The target is the pyridoxamine 5'-phosphate oxidase N-terminal domain-containing protein from Salibacterium salarium.

Target sequence: MANKIETSLSNELLTLLRQERYVSLSTVDHETDAPSVSAISWLYALDQDTIRFSVESRSSILDNLKKNDNLVITFIGNGSTYAISGRGVILSEEIENMPIKLALIECSVDEVKDIMFYGARMIREPEFEKMYDAEAAVKLDNQVMDAMKRASSG

Starting nanobody, numbered sequentially: QVQLVESGGGLVQAGGSLRLSCGASGTDFRTLETGWYRQASGKQRELVASIIGDTIPNYADSVKGRFTISRDNAKNTVYLQMNSLKPEDTAVYYCKALVFHDNPVYEYWGQGTQVTVSS

Predicted starting complex, target first:
Amino acid sequence: MANKIETSLSNELLTLLRQERYVSLSTVDHETDAPSVSAISWLYALDQDTIRFSVESRSSILDNLKKNDNLVITFIGNGSTYAISGRGVILSEEIENMPIKLALIECSVDEVKDIMFYGARMIREPEFEKMYDAEAAVKLDNQVMDAMKRASSG
Amino acid sequence: QVQLVESGGGLVQAGGSLRLSCGASGTDFRTLETGWYRQASGKQRELVASIIGDTIPNYADSVKGRFTISRDNAKNTVYLQMNSLKPEDTAVYYCKALVFHDNPVYEYWGQGTQVTVSS
């Protein structure tokens, strides 16, 4: 598969990013200016240009984005590995009426790259499971996803 | 370092009540989920009840309607109110917490508290 660079999400990637999945989030460390990487799963693509995600409200990701709004979202899916570069704006440092204290970030998509290494394709998507009760996890995940879908842009 | 400390265990007669507490020592922390597990002698540790934040509880079938889990966010303390206790509830009760460390969540266990329910 050829490495392709786009300025917005394809329909395939939009569909993939409308379900909770494992992604890596890269930001610039606000103290050291070094790359900072975290795994997250509460992420939702609103449209081809806009992705929202949530992190715990004391996360250093918020401090990183306040100083430097550049971010990269990396994920495995659609037979490959992708990197989405964009700029994050904190819409809320604490989403109302949530069971835990979560921040909401909206990312404007700048670039979407297929970053798969030469001569390879992904034949299996990563799987993960929550470390806590599965029914409780589904309830929490649905509340977070609903909040991200419904929040107004600032 | 996060350490969980259980309290409130003891000896009680069947039909009685106990309230277990699970608090963190040494630091303020934020949790994703806190749960109570129990282990009777010679048996596997099993989930009793868990709560996400202070609003999404879950219970094992064997304790539904008798036990209530709750969280006091101001105290970072989770409670298990155990009513209508039966001899089969006799076990060591352990608190487990999933605690945020920046972004990742780490699992912590308490030392356990003995609950003994006599006939």

All structures and outcomes reported here are computed predictions rather than measurements.

The first candidate applies Leu32Ile/Asp102Tyr/Glu107Ser to the starting nanobody. Leu32 in CDR1 rests against target Tyr132, while in CDR3 Asp102 hydrogen-bonds to target Ser59 and Ser60 and Glu107 grazes target Met131. The set is predicted to be severely damaging, and the parent stays. No reliable binding geometry emerges, leaving the cause open.

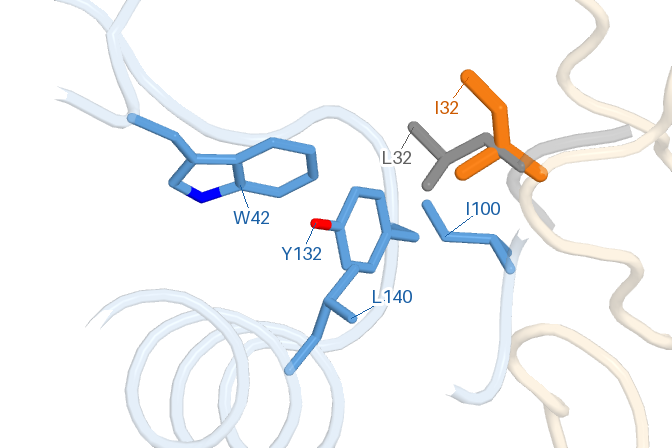
Leu32Ile near target Trp42, Ile100, Tyr132 and Leu140, with the old side chain gray, the new one orange and target residues blue. Each close-up shows one of several predicted models, with close polar atoms joined by dashes; the text follows the consensus of the predictions, so the two can differ.

In Thr31Ile/Ile56Leu/Asn103Asp, the original Thr31 skims target Ile100, and Ile56 in CDR2 lies against target Pro99, Ala136, Lys139 and Leu140. Asn103 contacts target Ser38 and hydrogen-bonds to the Ala39 backbone. Computed binding goes down, so the mutations are dropped. The nanobody's placement is too uncertain to show why.

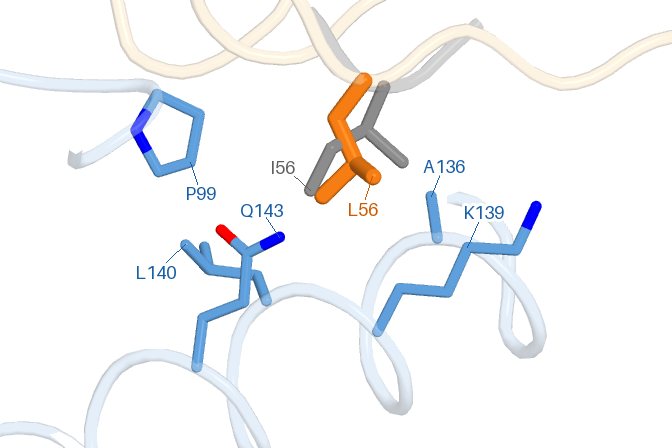
Ile56Leu near target Pro99, Ala136, Lys139 and Leu140.

Phe100Trp enlarges a CDR3 ring that contacts target Glu56 and Ile100. This is expected to enhance affinity, and the candidate becomes the parent. Tryptophan keeps Glu56 and reaches target Trp42, while binder Leu32 takes over Ile100. The broader ring probably covers this partly aromatic surface better.

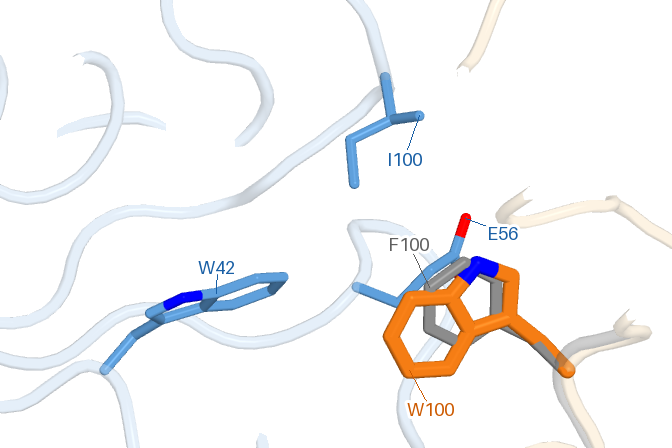
Phe100Trp with target Trp42, Glu56 and Ile100.

Leu32Phe/Glu33Met/Pro57Thr alters Leu32, now against target Ile100 and Tyr132, Glu33, also against Tyr132, and Pro57, which has no persistent contact. The combination is predicted to be advantageous and is carried forward. Phe32 extends to target Leu140, Met33 retains Tyr132, and the Thr57 backbone hydrogen-bonds to target Lys139. Binder Tyr37 and Ser50 gain hydrogen bonds to the target's Tyr132 backbone and Asp133, respectively, although some packing elsewhere is lost. Better nonpolar coverage and the new bonds may both contribute.

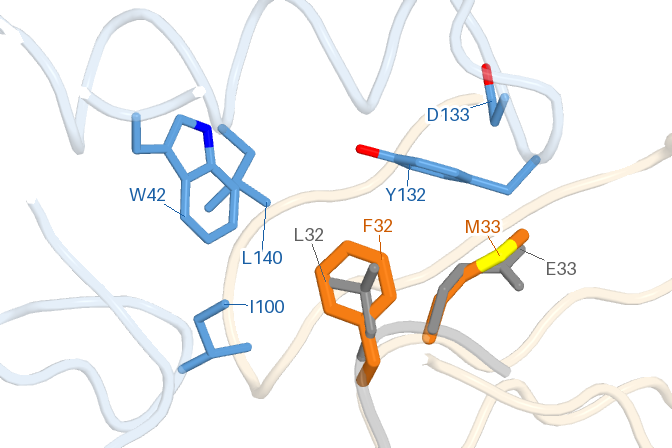
Leu32Phe/Glu33Met with target Ile100, Tyr132, Asp133 and Leu140.

Thr31Ile/Phe32Leu/Ile56Leu changes Thr31, now without a lasting contact, Phe32, which spans target Ile100, Tyr132 and Leu140, and Ile56, on its patch around target Ala136. The mutations are expected to hurt and are not kept. Leu32 holds only Ile100, Leu56 loses Ala136, and Ile31 adds nothing, suggesting poorer hydrophobic fit.

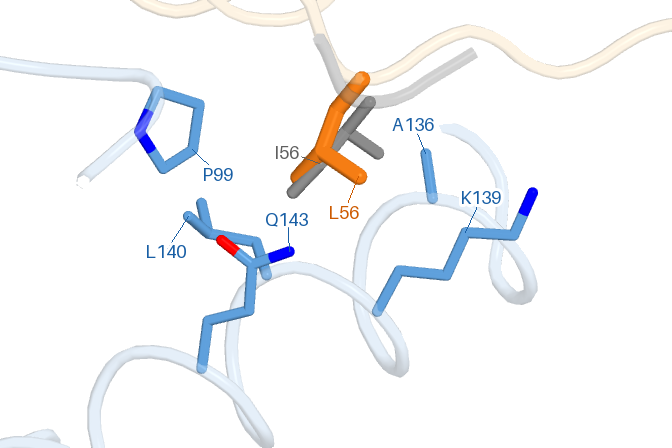
Ile56Leu beside target Pro99, Ala136, Lys139 and Leu140.

Trp100Phe restores the original residue where tryptophan now leans on target Glu56. The reversion is expected to reduce affinity, so tryptophan stays. Phenylalanine regains target Ile100, but hydrogen bonds from binder Tyr37 to target Tyr132 and from binder Asn103 to target Ser59 disappear. The larger ring may help position the surrounding interface.

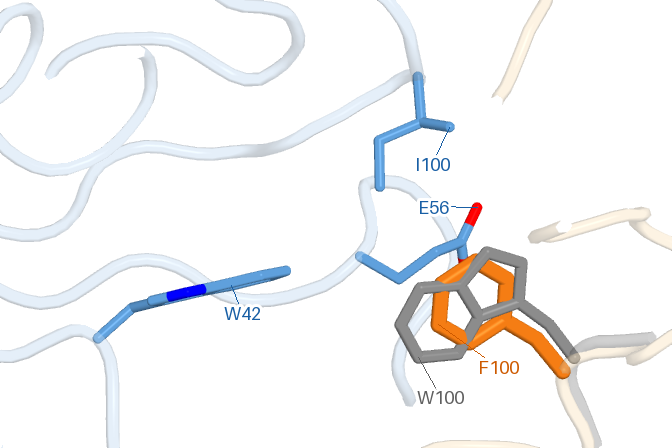
Trp100Phe with target Trp42, Glu56 and Ile100.

Arg30Gly/Phe32Leu/Asp102Ser replaces Arg30, which forms a salt bridge with target Glu56 despite the nearby positive Arg58 and Lys101. It also replaces the ring on target Ile100, Tyr132 and Leu140, and the aspartate bonded to target Ser60. Computed binding goes down sharply, and the parent stands. Gly30 and Ser102 make no sustained contacts, and Leu32 keeps only Tyr132. Weakening three anchors together plausibly explains the large drop.

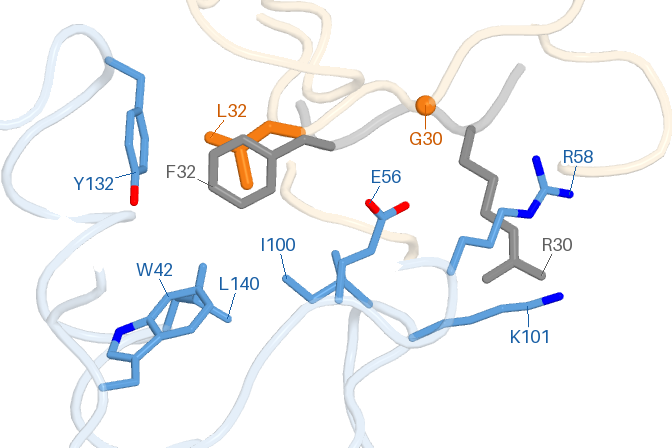
Arg30Gly/Phe32Leu near target Glu56, Arg58, Ile100, Tyr132 and Leu140.

Ser50Arg/Thr57Tyr/Asp102Asn changes residues that hydrogen-bond to target Asp133, Lys139 and Ser60, respectively. The candidate is predicted to be highly damaging and is discarded. It yields no dependable model of the complex, so crowding by the larger side chains is only a possibility.

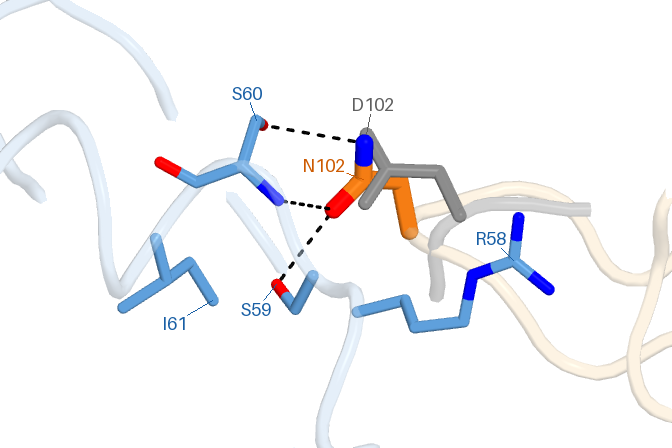
Asp102Asn near target Arg58, Ser59, Ser60 and Ile61.

Arg30Lys/Gly53Glu/Leu98Glu affects the arginine paired with target Glu56, a glycine at the edge of target Pro99 and Ile100, and a leucine against target Tyr132. These mutations are expected to reduce affinity greatly, and the parent is retained. The binding mode is unresolved, although placing carboxylates beside nonpolar surface could be costly.

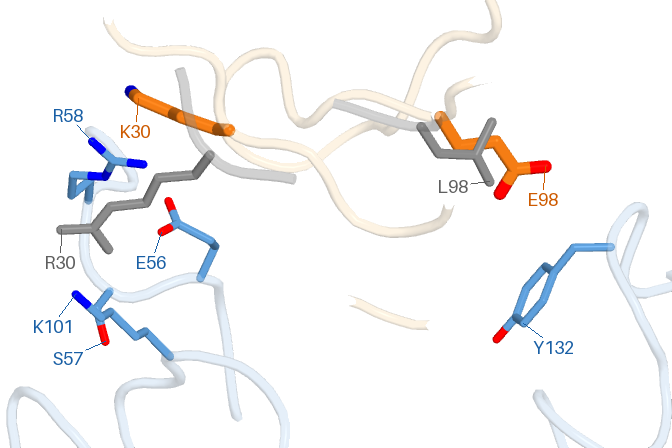
Arg30Lys/Leu98Glu near target Glu56, Arg58, Lys101 and Tyr132.

In Phe29Thr/Phe32Val/Asp54Asn, the outgoing Phe29 and Asp54 only brush target Arg58 and Pro99, respectively, whereas Phe32 covers target Ile100, Tyr132 and Leu140. Computed binding goes down, and the candidate is set aside. Thr29 and Asn54 remain marginal, and Val32 scarcely reaches Ile100. Losing the ring is the likeliest cause, though it is not isolated here.

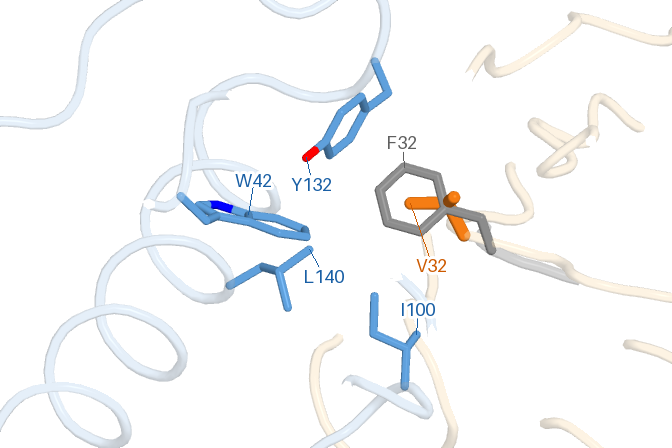
Phe32Val with target Trp42, Ile100, Tyr132 and Leu140.

Asn103Asp alone modifies a residue that hydrogen-bonds to target Ser38 and Ser59 and sits against Ser38 and Ile61. It is expected to hurt, so asparagine remains. Aspartate keeps only the Ser59 bond. The site probably prefers a neutral amide, which can donate as well as accept hydrogen bonds.

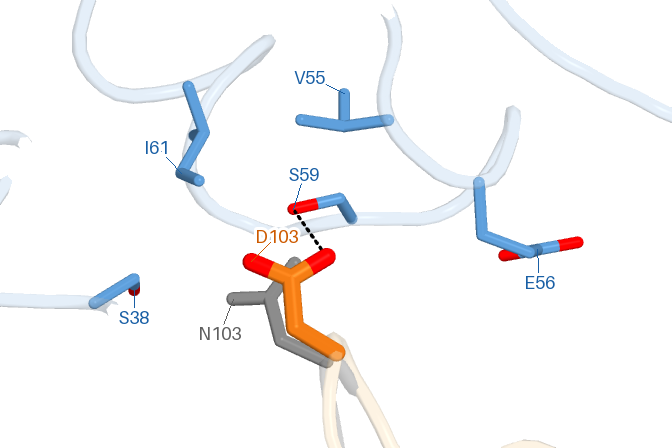
Asn103Asp with target Ser38, Ser59 and Ile61.

Phe29Asp/Met33Val/Ser50Thr substitutes the phenylalanine grazing target Arg58, the methionine on target Tyr132 and the serine bonded to target Asp133. Computed binding goes up, making this the new parent. Asp29 forms a salt bridge with target Lys101, Val33 keeps Tyr132, and Thr50 preserves the Asp133 bond while reaching target Ala136. Binder Phe32 also gains target Trp42. Charge complementarity and closer packing are plausible reasons, but their shares cannot be separated.

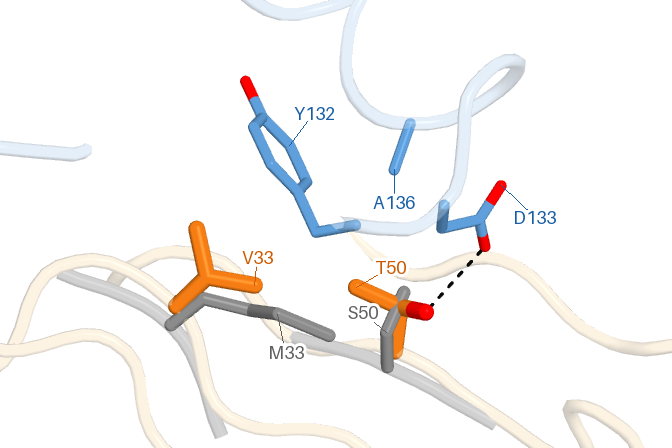
Met33Val/Ser50Thr with target Tyr132, Asp133 and Ala136.

Phe32His/Leu98Phe/Asp102Asn changes the ring among target Trp42, Ile100, Tyr132 and Leu140, the leucine on target Met131 and Tyr132, and the aspartate bonded to target Ser60. The set is predicted to be damaging and is not adopted. Phe98 keeps both partners, but His32 retains only Ile100 and Asn102 disengages. A more polar ring and the missing carboxylate may each be responsible.

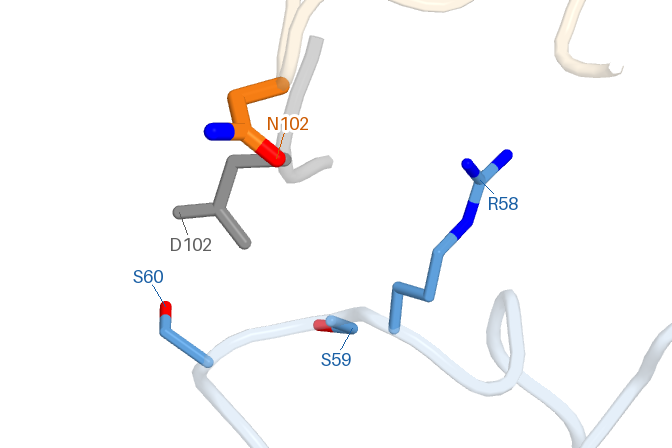
Asp102Asn with target Arg58, Ser59 and Ser60.

Gly53Arg adds a long, charged side chain where CDR2 lightly touches target Pro99 and Ile100. It is predicted to be tolerated, with no clear gain, and the parent keeps glycine. Arginine remains just as peripheral, suggesting room at this position, although the salt bridge from binder Asp29 to target Lys101 is lost.

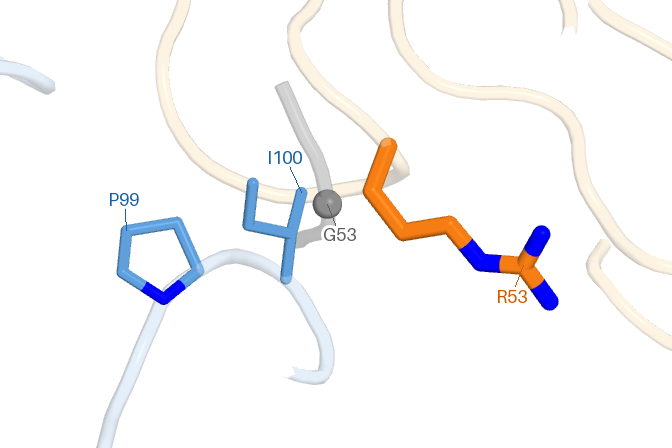
Gly53Arg beside target Pro99 and Ile100.

Phe32Trp enlarges the ring contacting target Trp42, Ile100, Tyr132 and Leu140. The mutation is expected to reduce affinity and is rejected. Tryptophan keeps only Tyr132, and binder Asp28 and Arg30 lose target Arg58, which pairs with binder Asp29 instead. The ring is probably too large and shifts CDR1.

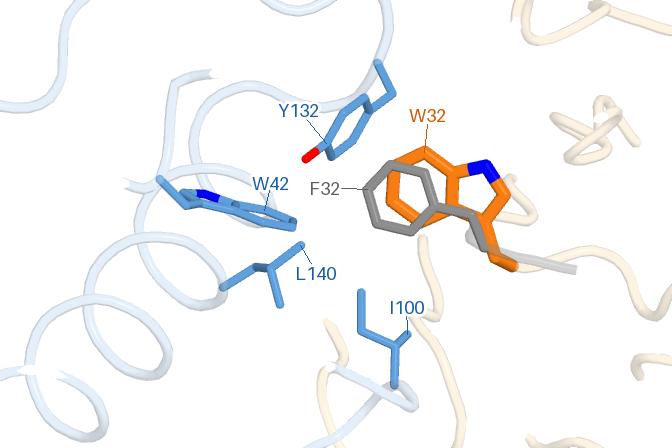
Phe32Trp with target Trp42, Ile100, Tyr132 and Leu140.

Glu107Ile replaces a CDR3 glutamate that just reaches target Met131. Computed binding is essentially unchanged, so the parent stays. Isoleucine does settle against Met131, but this contact apparently adds little.

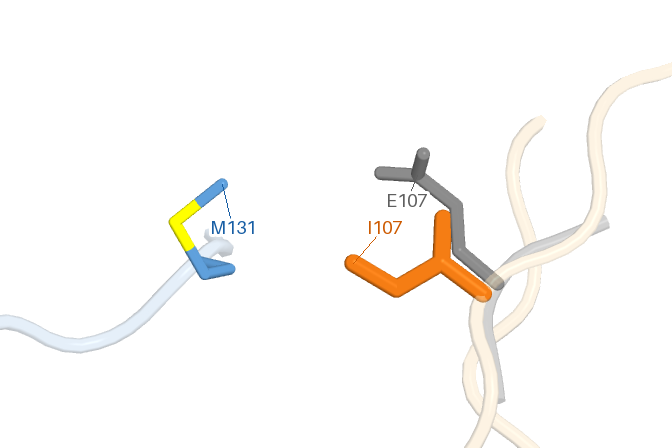
Glu107Ile beside target Met131.

Val33Ile adds one carbon to a side chain resting on target Tyr132. It is expected to hurt, and valine is kept. Isoleucine still touches Tyr132, and binder Asp29 gains a salt bridge with target Arg58, so the contacts do not explain the decline.

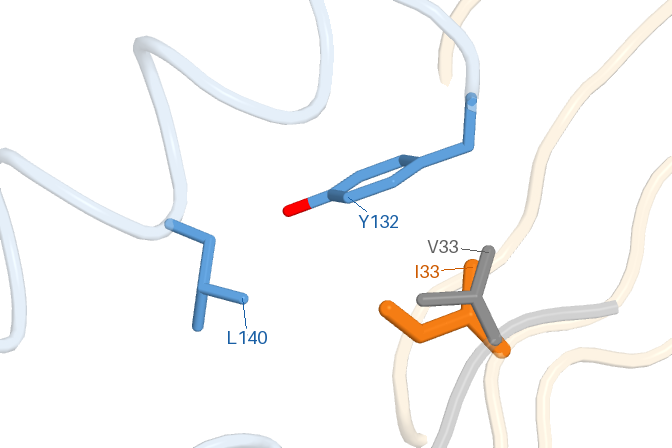
Val33Ile with target Tyr132 and Leu140.

The best design is the parent established by Phe29Asp/Met33Val/Ser50Thr. Relative to the start it carries Phe29Asp/Leu32Phe/Glu33Val/Ser50Thr/Pro57Thr/Phe100Trp, with far better predicted binding and a confidently modelled interface.

Final sequence: QVQLVESGGGLVQAGGSLRLSCGASGTDDRTFVTGWYRQASGKQRELVATIIGDTITNYADSVKGRFTISRDNAKNTVYLQMNSLKPEDTAVYYCKALVWHDNPVYEYWGQGTQVTVSS

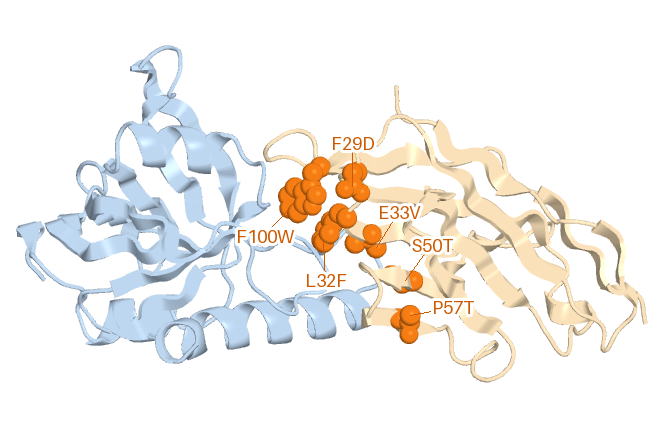
The final complex, with the target pale blue, the binder pale orange and side chains that differ from the start as orange spheres.

The predictions favor closely fitted hydrophobic side chains on the target surface around Trp42, Ile100, Tyr132 and Leu140. On the binder, this means phenylalanine at 32, tryptophan at 100 and valine rather than isoleucine at 33. Ile52 and Ile56 cover target Ala136 and Leu140, and Leu98 covers target Met131 and Tyr132.

Polar contacts surround this core. Binder Asp28 and Asp29 pair with target Arg58 and Lys101, Thr50 and Asn58 bond to target Asp133, and the Thr57 backbone bonds to target Lys139. Binder Asp102 and Asn103 engage target Ser60 and Ser38.

Single mutations argue against tryptophan at 32, isoleucine at 33, phenylalanine at 100 and aspartate at 103. Smaller or more polar residues at 32, leucine at 56 and replacements for Asp102 also appear unfavorable, though only in combinations. Arginine at 53 and isoleucine at 107 offer no predicted benefit.